The target is a DUF3168 domain-containing protein, and the chain shown here may be just one domain of it. The binding site is a face of beta strands bordered by loops, offering a mix of hydrophobic, polar and charged side chains.

Target sequence: MQIESILRAILVTDPDVAAIIGSRAYQGQLPREPTFPAIVYQMISRPQDGLTGIVQARMQYTCMAESWREAADLADAVRCALHGYRGVQDGARIEYIQYAGQHDDYDETTGIHWIPVDVIVTYLEET

The starting design is a 70-residue minibinder that lays its helix across this face: MRFLYEDDELGIRAEGKPGDKDERGRYRLDVLVRLRDGSEIRASLYDKYGAAHLRIRFDLFMWKVRRKAR

Modelled complex:
């Protein structure tokens, strides 16, 4: 299972995140008929140590909502669910997830607020 | 590189092509929408953070187009 799917599962099963988005976390793009609040997530980079095989992936969770407060609440829930996480899940050992910052954005044409939340995921893939 | 969208039920076809960044370094996507009645919508979408965000902006733009076409 790819690390993106494992991390998605962590988010959509977290009580605070799920209370806001249910299962509305999408890899790479929105569905045609989106409902907000929702998350679109992407892997920004995936450097890997050639000797140890340890990966430090930069993941971005774009928290999207019809108001800034809703987007901010979702971003905080995502940060709390991921920062400091350790575990072994479905073929990956996650050593640590580190919050790496966020910024605010806005889409004037639709009125949707965006807060991309960046994390660094240090993990080792198992075969 | 380019983004494609088709909805035969609503009669929408669209294409998004990356353009040159503007002088502020914003990523640009030029969108052309063709509707069943032969009309066209042209738009330029911008994002200052990354090309991956252009996909999200395209998705939002097409969501707006769909709502108007229904």
């Amino acid at each position: 299972m790819q690390i993106e799917s494992i991390l998605r599962a962590i988010l959509v099963t977290d009580p605070d995140v799920a209370a806001i988005i249910g299962s509305r976390a999408y890899q790479g793009q929105l569905p045609r008929e989106p409902t907000f609040p929702a998350i679109v997530y992407q892997m920004i980079s995936r450097p890997q140590d050639g000797l140890t095989g340890i990966v430090q992936a930069r993941m971005q969770y774009t928290c999207m909502a019809e108001s800034w407060r809703e987007a901010a609440d979702l971003a905080d829930a995502v940060r709390c669910a991921l920062h400091g996480y350790r575990g072994v899940q479905d073929g990956a050992r996650i050593e640590y997830i580190q919050y790496a910052g966020q910024h605010d954005d806005y889409d004037e044409t639709t009125g949707i607020h965006w807060i991309p939340v960046d994390v660094i995921v240090t993990y080792l893939e198992e075969t | 590189m380019r983004f494609l969208y088709e909805d035969d039920e609503l009669g929408i076809r669209a294409e998004g092509k990356p353009g040159d960044k503007d002088e502020r370094g914003r990523y640009r996507l030029d969108v052309l929408v063709r509707l069943r009645d032969g009309s066209e919508i042209r738009a330029s979408l911008y994002d200052k953070y990354g090309a991956a965000h252009l996909r999200i902006r395209f998705d939002l733009f097409m969501w707006k187009v769909r709502r108007k076409a229904r």

Every structure here, and every gain, loss or tie, is a computational estimate rather than a measurement. Each variant is built on the running best and compared with it.

Should the binder carry A43R, its predicted affinity for the target will hold steady. Position 43, in the binder's fourth strand, makes no lasting contact as either alanine or arginine, so the new charge has no evident partner. The starting design remains the running best.

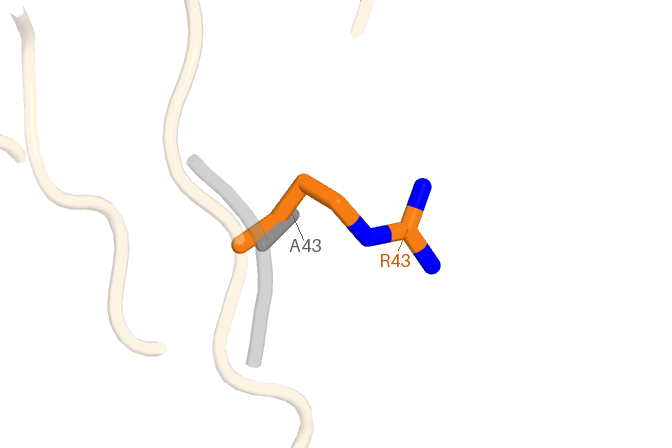
A43R, with no target residue near enough to draw; close-ups show old side chains in gray, new ones in orange and target residues in blue. Throughout, dashed lines are the polar contacts of just the one model drawn; the discussion ignores those that don't recur across predictions.

Next, the A52E variant versus the running best: the variant is predicted to bind tighter. This helix position keeps its backbone hydrogen bond to the target's Gln42, and the longer side chain now rests against target Ile44. Binder Tyr49 also gains a hydrogen bond to the backbone of target Asp104. Reach may matter more than charge here, since glutamate's methylene groups can cover hydrophobic surface beyond the range of alanine. A52E is carried forward.

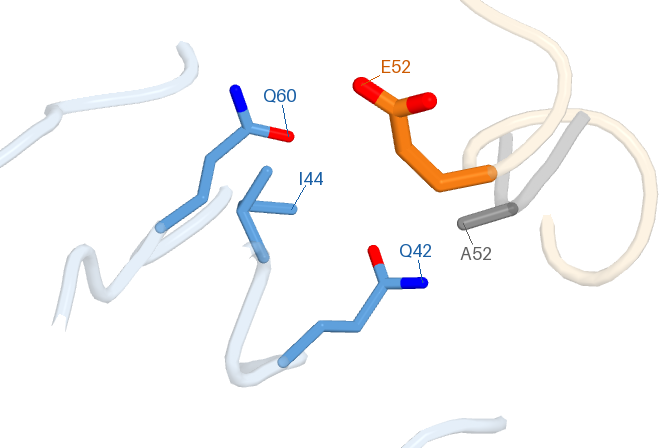
A52E with target Gln42, Ile44 and Gln60.

With A43R in place on this new background, predicted binding stays level. The arginine now forms a hydrogen bond to target Thr109, which alanine could not do. An exposed hydrogen bond often gains little, because it replaces bonds to water, and that may be the case here. The edit is set aside.

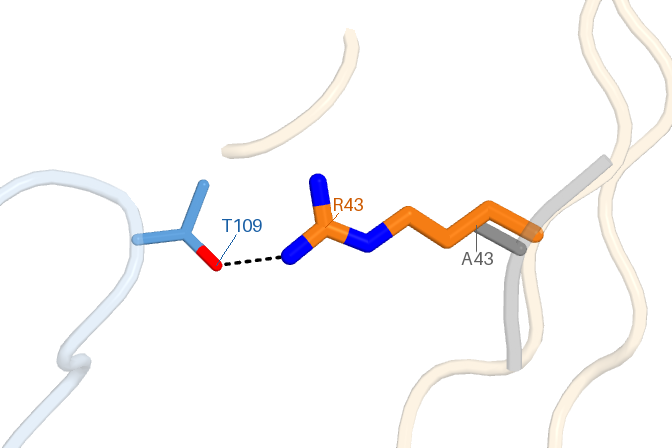
A43R with target Thr109.

Grafting H53R/R57A/W63G onto the running best greatly loosens its predicted grip on the target. The variant has no reliable pose, so we can only examine what these helix residues did before. His53 hydrogen-bonded to target Gln60 and lay against Trp114 and Pro116. Arg57 formed salt bridges with target Asp105 and Asp107, bonded to the Tyr106 backbone and leaned on Trp114. Trp63 covered target Pro34, Phe36, Thr110 and Ile112. Alanine and glycine can replace neither the charge pairing nor the broad ring, though the blame cannot be divided among the edits. None is kept.

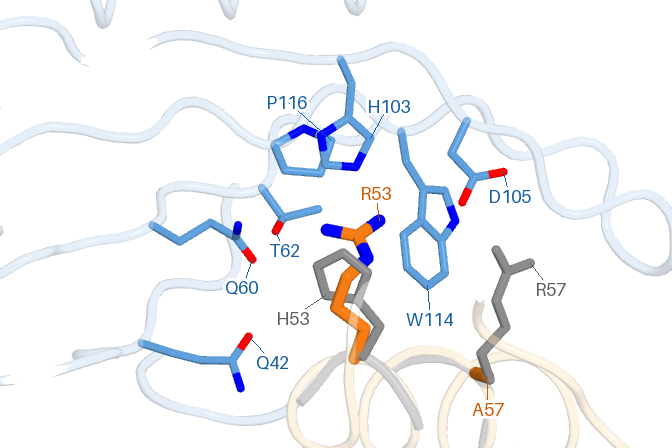
H53R and R57A laid onto the earlier pose, with target residues including Gln60, Asp105, Trp114 and Pro116.

Should the binder carry Y49L, its affinity is expected to fall. Tyr49, in the loop before the helix, lies against target His103 and Asp105 and bonds to the Asp104 backbone. Leucine still touches His103 and Asp105 and adds Pro116, but the hydrogen bond goes, as does binder Leu60's contact with target Trp114. A flat aromatic ring probably suits this polar patch better than a branched aliphatic group. Tyr49 stays.

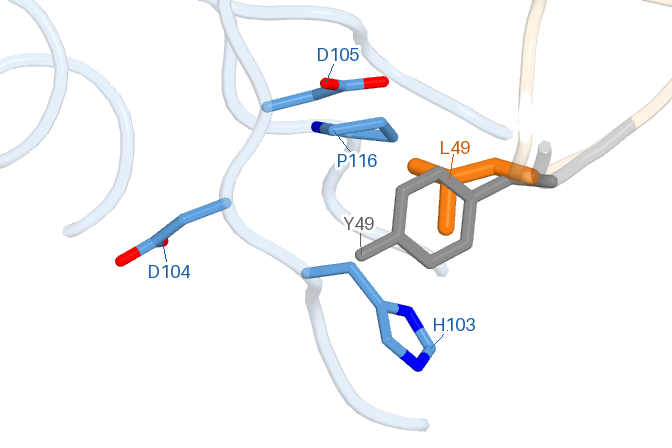
Y49L with target His103, Asp104, Asp105 and Pro116.

Now the H53E/R57F/L60Q/W63F variant versus the running best: the variant is predicted to bind far more weakly. No trustworthy pose emerges. Binder Leu60 had nestled among target Leu30, Met64, Asp107, Ile112 and Trp114, a largely hydrophobic setting for a polar glutamine. The other edits remove Arg57's positive charge, put an acid at position 53 near an already acidic stretch, and shrink the ring at 63. Any of these could contribute, and all are dropped.

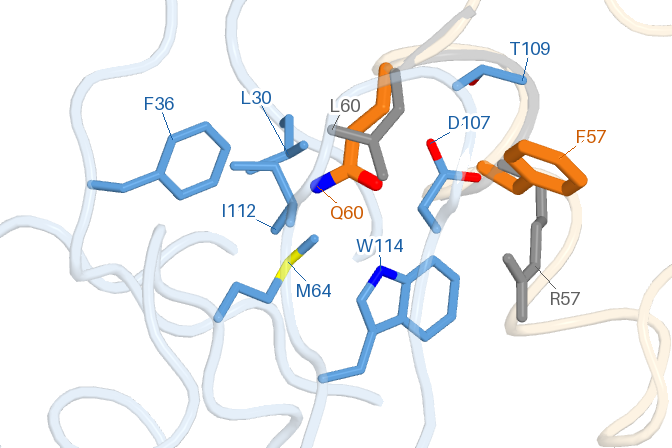
L60Q and R57F laid onto the earlier pose, with target residues including Leu30, Met64, Asp107 and Trp114.

With I56V/R57Q/D59G in place, predicted binding falls sharply. Again the model cannot place the binder with confidence. Ile56 had sat on target Val40, Thr62, Met64 and Trp114, while Asp59 touched target Leu30 and hydrogen-bonded to its backbone. Valine is a modest trim, but glutamine cannot form Arg57's salt bridges, and glycine removes a side chain while tending to destabilize a helix. Arg57 has been replaced in every collapse so far, which suggests a key role without isolating it. The running best stands.

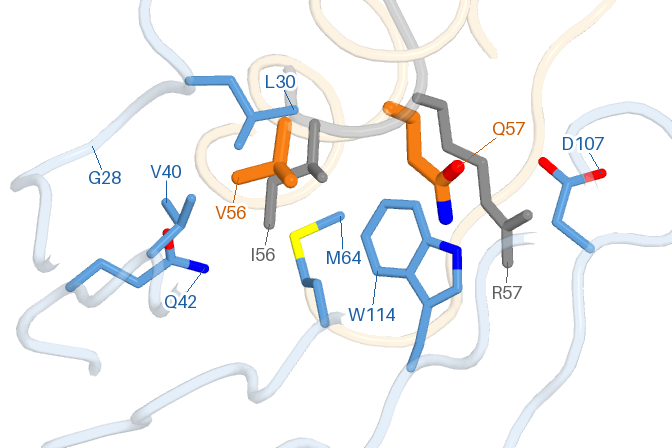
I56V and R57Q with target residues including Leu30, Val40, Met64, Asp107 and Trp114.

Grafting G19Q/A43R/G50L/I56V onto the running best improves its modelled grip. In the binder's loops, Gln19 stays clear of the target, while Leu50 reaches target Ile44, which glycine did not. Arg43 only grazes target Thr109. Val56 keeps target Val40, Met64 and Trp114 and trades Thr62 for Leu30, so I56V alone is unlikely to explain the previous collapse. The gain comes even though binder Asp7 loses its salt bridge to target Arg32 and Tyr49 lets go of target Asp104 and Asp105. New hydrophobic packing is a plausible cause, but no single edit can be credited. All four are carried forward.

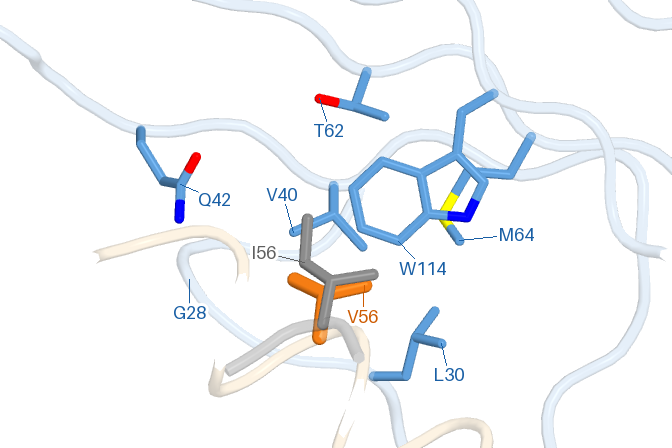
I56V with target residues including Leu30, Val40, Thr62, Met64 and Trp114.

Should the binder carry M1H, its computed affinity will stay about the same. Neither methionine nor histidine engages the target from this end of the chain, so the edit is not adopted.

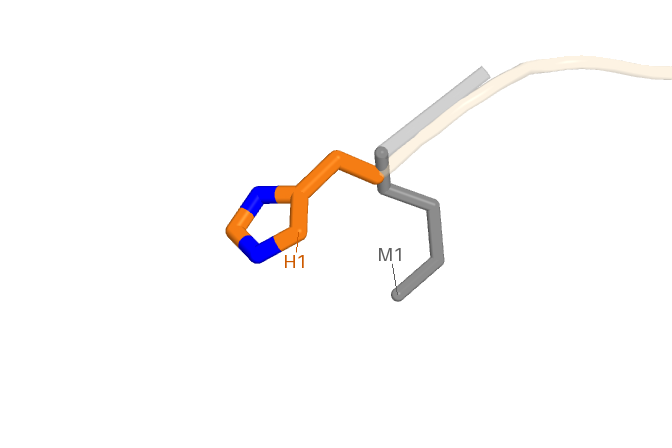
M1H, with no target residue close enough to appear.

Then the Y49T variant versus the running best: the variant is predicted to bind much more weakly. This single edit leaves no dependable pose, although Tyr49's only steady partner by now is target His103. Threonine offers a hydroxyl but little reach or surface. Together with the milder loss for leucine, this suggests that the bulk and shape of the ring matter, though so sparse a contact does not fully explain the size of the drop. Tyr49 is retained.

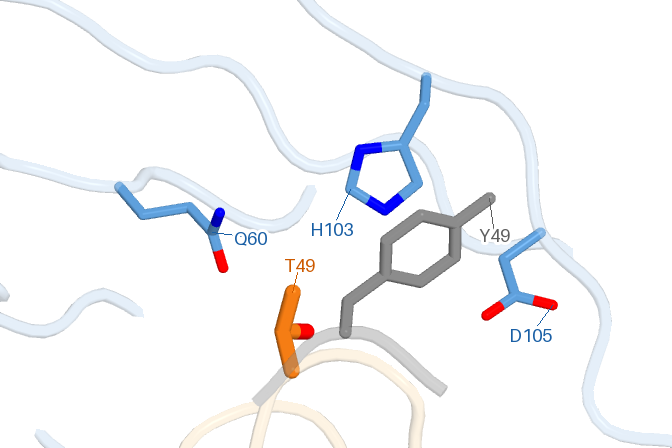
Y49T laid onto the earlier pose, with target Gln60, His103 and Asp105.

With K68E in place, modelled binding is essentially unchanged. Position 68, late in the helix, has no steady partner with either charge. Binder Lys64 loses a hydrogen bond to the backbone of target Thr109, apparently at little cost. The edit is left behind.

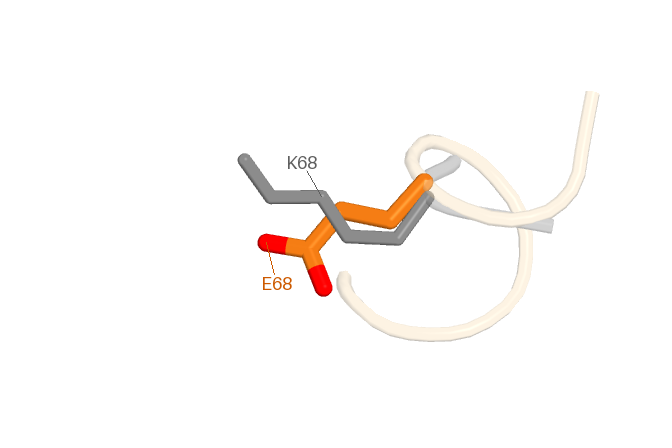
K68E, with no target residue within drawing range.

Grafting Y5L/D7G/F61L/R66K onto the running best is predicted to loosen its grip substantially. In the first strand, Leu5 only brushes target Arg32, where tyrosine had rested, and Gly7 gives up aspartate's faint contact with it. In the helix, Leu61 skims target Thr109 and Thr110 where phenylalanine had lain against Thr109. Lys66 bonds to the Arg32 backbone but lacks the old salt bridge to target Glu33 and still sits near Arg32's positive charge. Binder Leu60 gains some packing, while Val56 loses target Leu30. Weakened contacts with the flanking loops may add up, and glycine may unsettle the strand, but the causes cannot be separated. Nothing is kept.

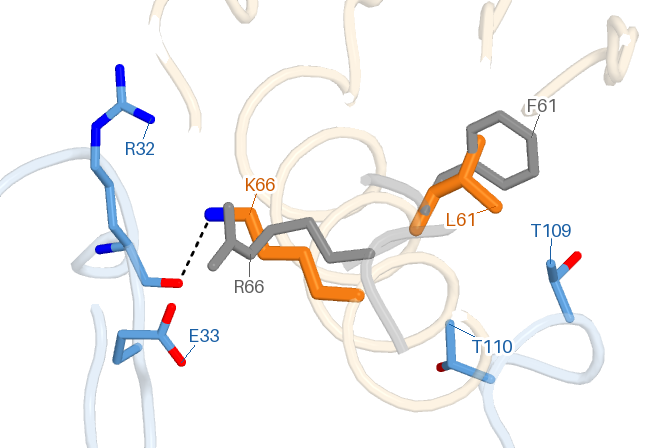
R66K and F61L with target Arg32, Glu33, Thr109 and Thr110.

Should the binder carry R43K/E52K/L60V, its expected affinity will hold steady. Lys43 settles against target Thr109. Lys52 keeps the backbone bond to target Gln42, lies against that residue and bonds to the Met43 backbone. Val60 leaves target Leu30, Met64, Asp107 and Trp114 for Thr110 and Ile112. Gains and losses may cancel, but the tie suggests that position 52 need not be acidic and that position 60 can accept a smaller hydrophobic residue in this company. The running best is unchanged.

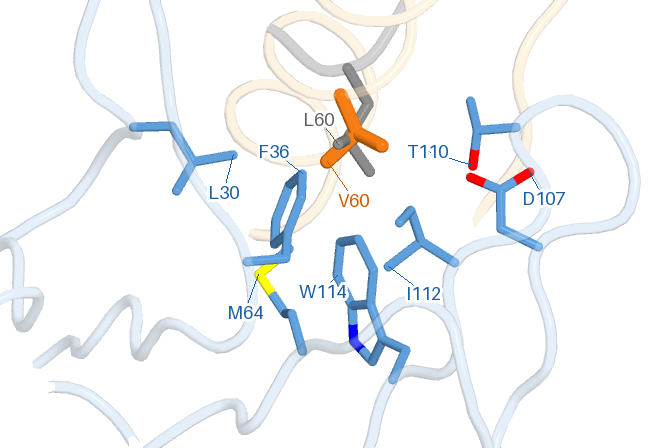
L60V with target residues including Leu30, Met64, Thr110, Ile112 and Trp114.

Now the E15V variant versus the running best: they are predicted to bind about equally. Position 15, in the binder's second strand, makes no steady contact with the target before or after. The edit is not taken up.

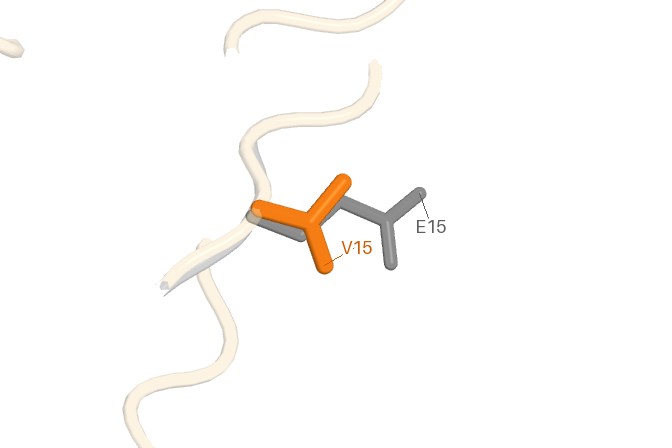
E15V, with no target residue near enough to show.

With E6S/L50M/H53K/D59L in place, predicted binding falls. The pose shifts, Ser6 lacks the backbone bond Glu6 made to target Arg32, and Met50 leaves target Ile44 for glancing contacts. Lys53 gives up the Gln60 hydrogen bond for one to target His103 and a salt bridge to Asp105. Leu59 touches target Gln29, Leu30 and Val40 but cannot bond to the Leu30 backbone as aspartate did. Binder Asp7 and Glu9 gain salt bridges to Arg32, yet Tyr5, Arg55 and Val56 each lose packing. The new charge pairs seem not to repay the disturbed fit, and the edits are dropped.

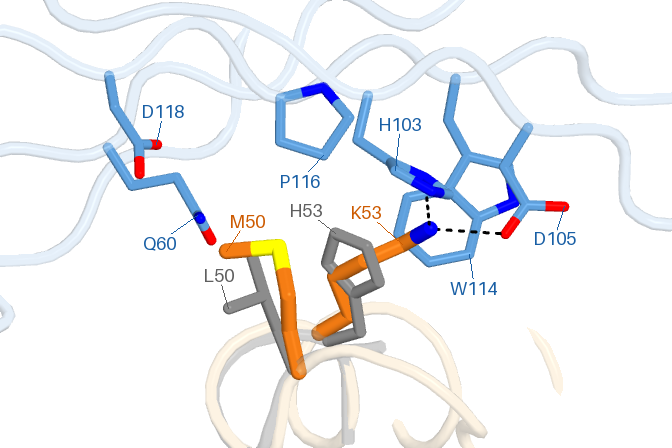
H53K and L50M, with the old binder laid onto the new pose, and target residues including Gln60, His103, Asp105 and Trp114.

Grafting M1H/Y5I/R24K onto the running best improves its predicted grip. His1 and Lys24, like the residues they replace, make no steady contact, and Ile5 gives up tyrosine's contact with target Arg32. Binder Asp7 and Glu9 now form salt bridges with Arg32, and Arg66 lies against it, although Glu6's backbone bond to it and Arg66's salt bridge to target Glu33 are lost. Removing the ring may free Arg32 to meet the acids. That remains a guess, since the edits came together and the same bridges appeared in the preceding variant. All three are kept.

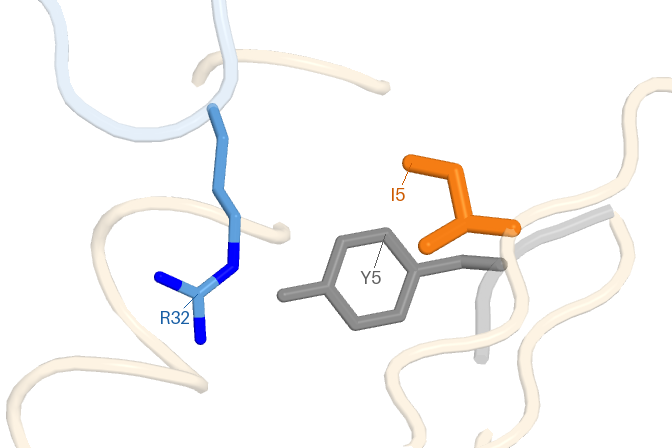
Y5I with target Arg32.

This variant is the overall best. It carries M1H/Y5I/G19Q/R24K/A43R/G50L/A52E/I56V, has a confidently modelled interface and is predicted to bind far better than the starting design.

Final sequence: HRFLIEDDELGIRAEGKPQDKDEKGRYRLDVLVRLRDGSEIRRSLYDKYLAEHLRVRFDLFMWKVRRKAR

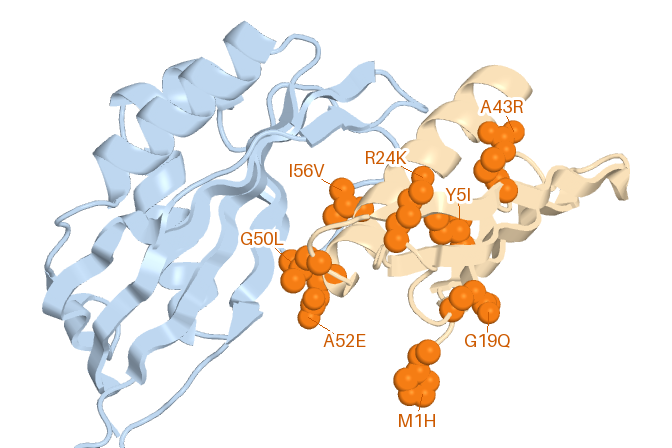
The final complex, with the target in pale blue, the binder in pale orange and side chains that differ from the start as orange spheres.

The predictions favor a binder whose helix covers the hydrophobic patch formed by target Leu30, Val40, Met64 and Trp114, using aliphatic side chains at binder positions 56 and 60, with a large ring at 63 over target Pro34, Phe36 and Ile112. Around that core, the best models keep binder Arg57 paired with target Asp105 and Asp107, His53 bonded to target Gln60, and Asp59 bonded to the target Leu30 backbone. These helix preferences rest on combined edits, whereas single edits support tyrosine at 49, against target His103, and a side chain longer than alanine at 52. At the rim, acids at binder positions 7 and 9 suit target Arg32, while positions 1, 15, 43 and 68 tolerated the changes tried. The predictions argue against replacing Tyr49 with a smaller, non-aromatic residue, stripping the charge and bulk from the helix's binding face, or chasing new salt bridges at the expense of the existing fit.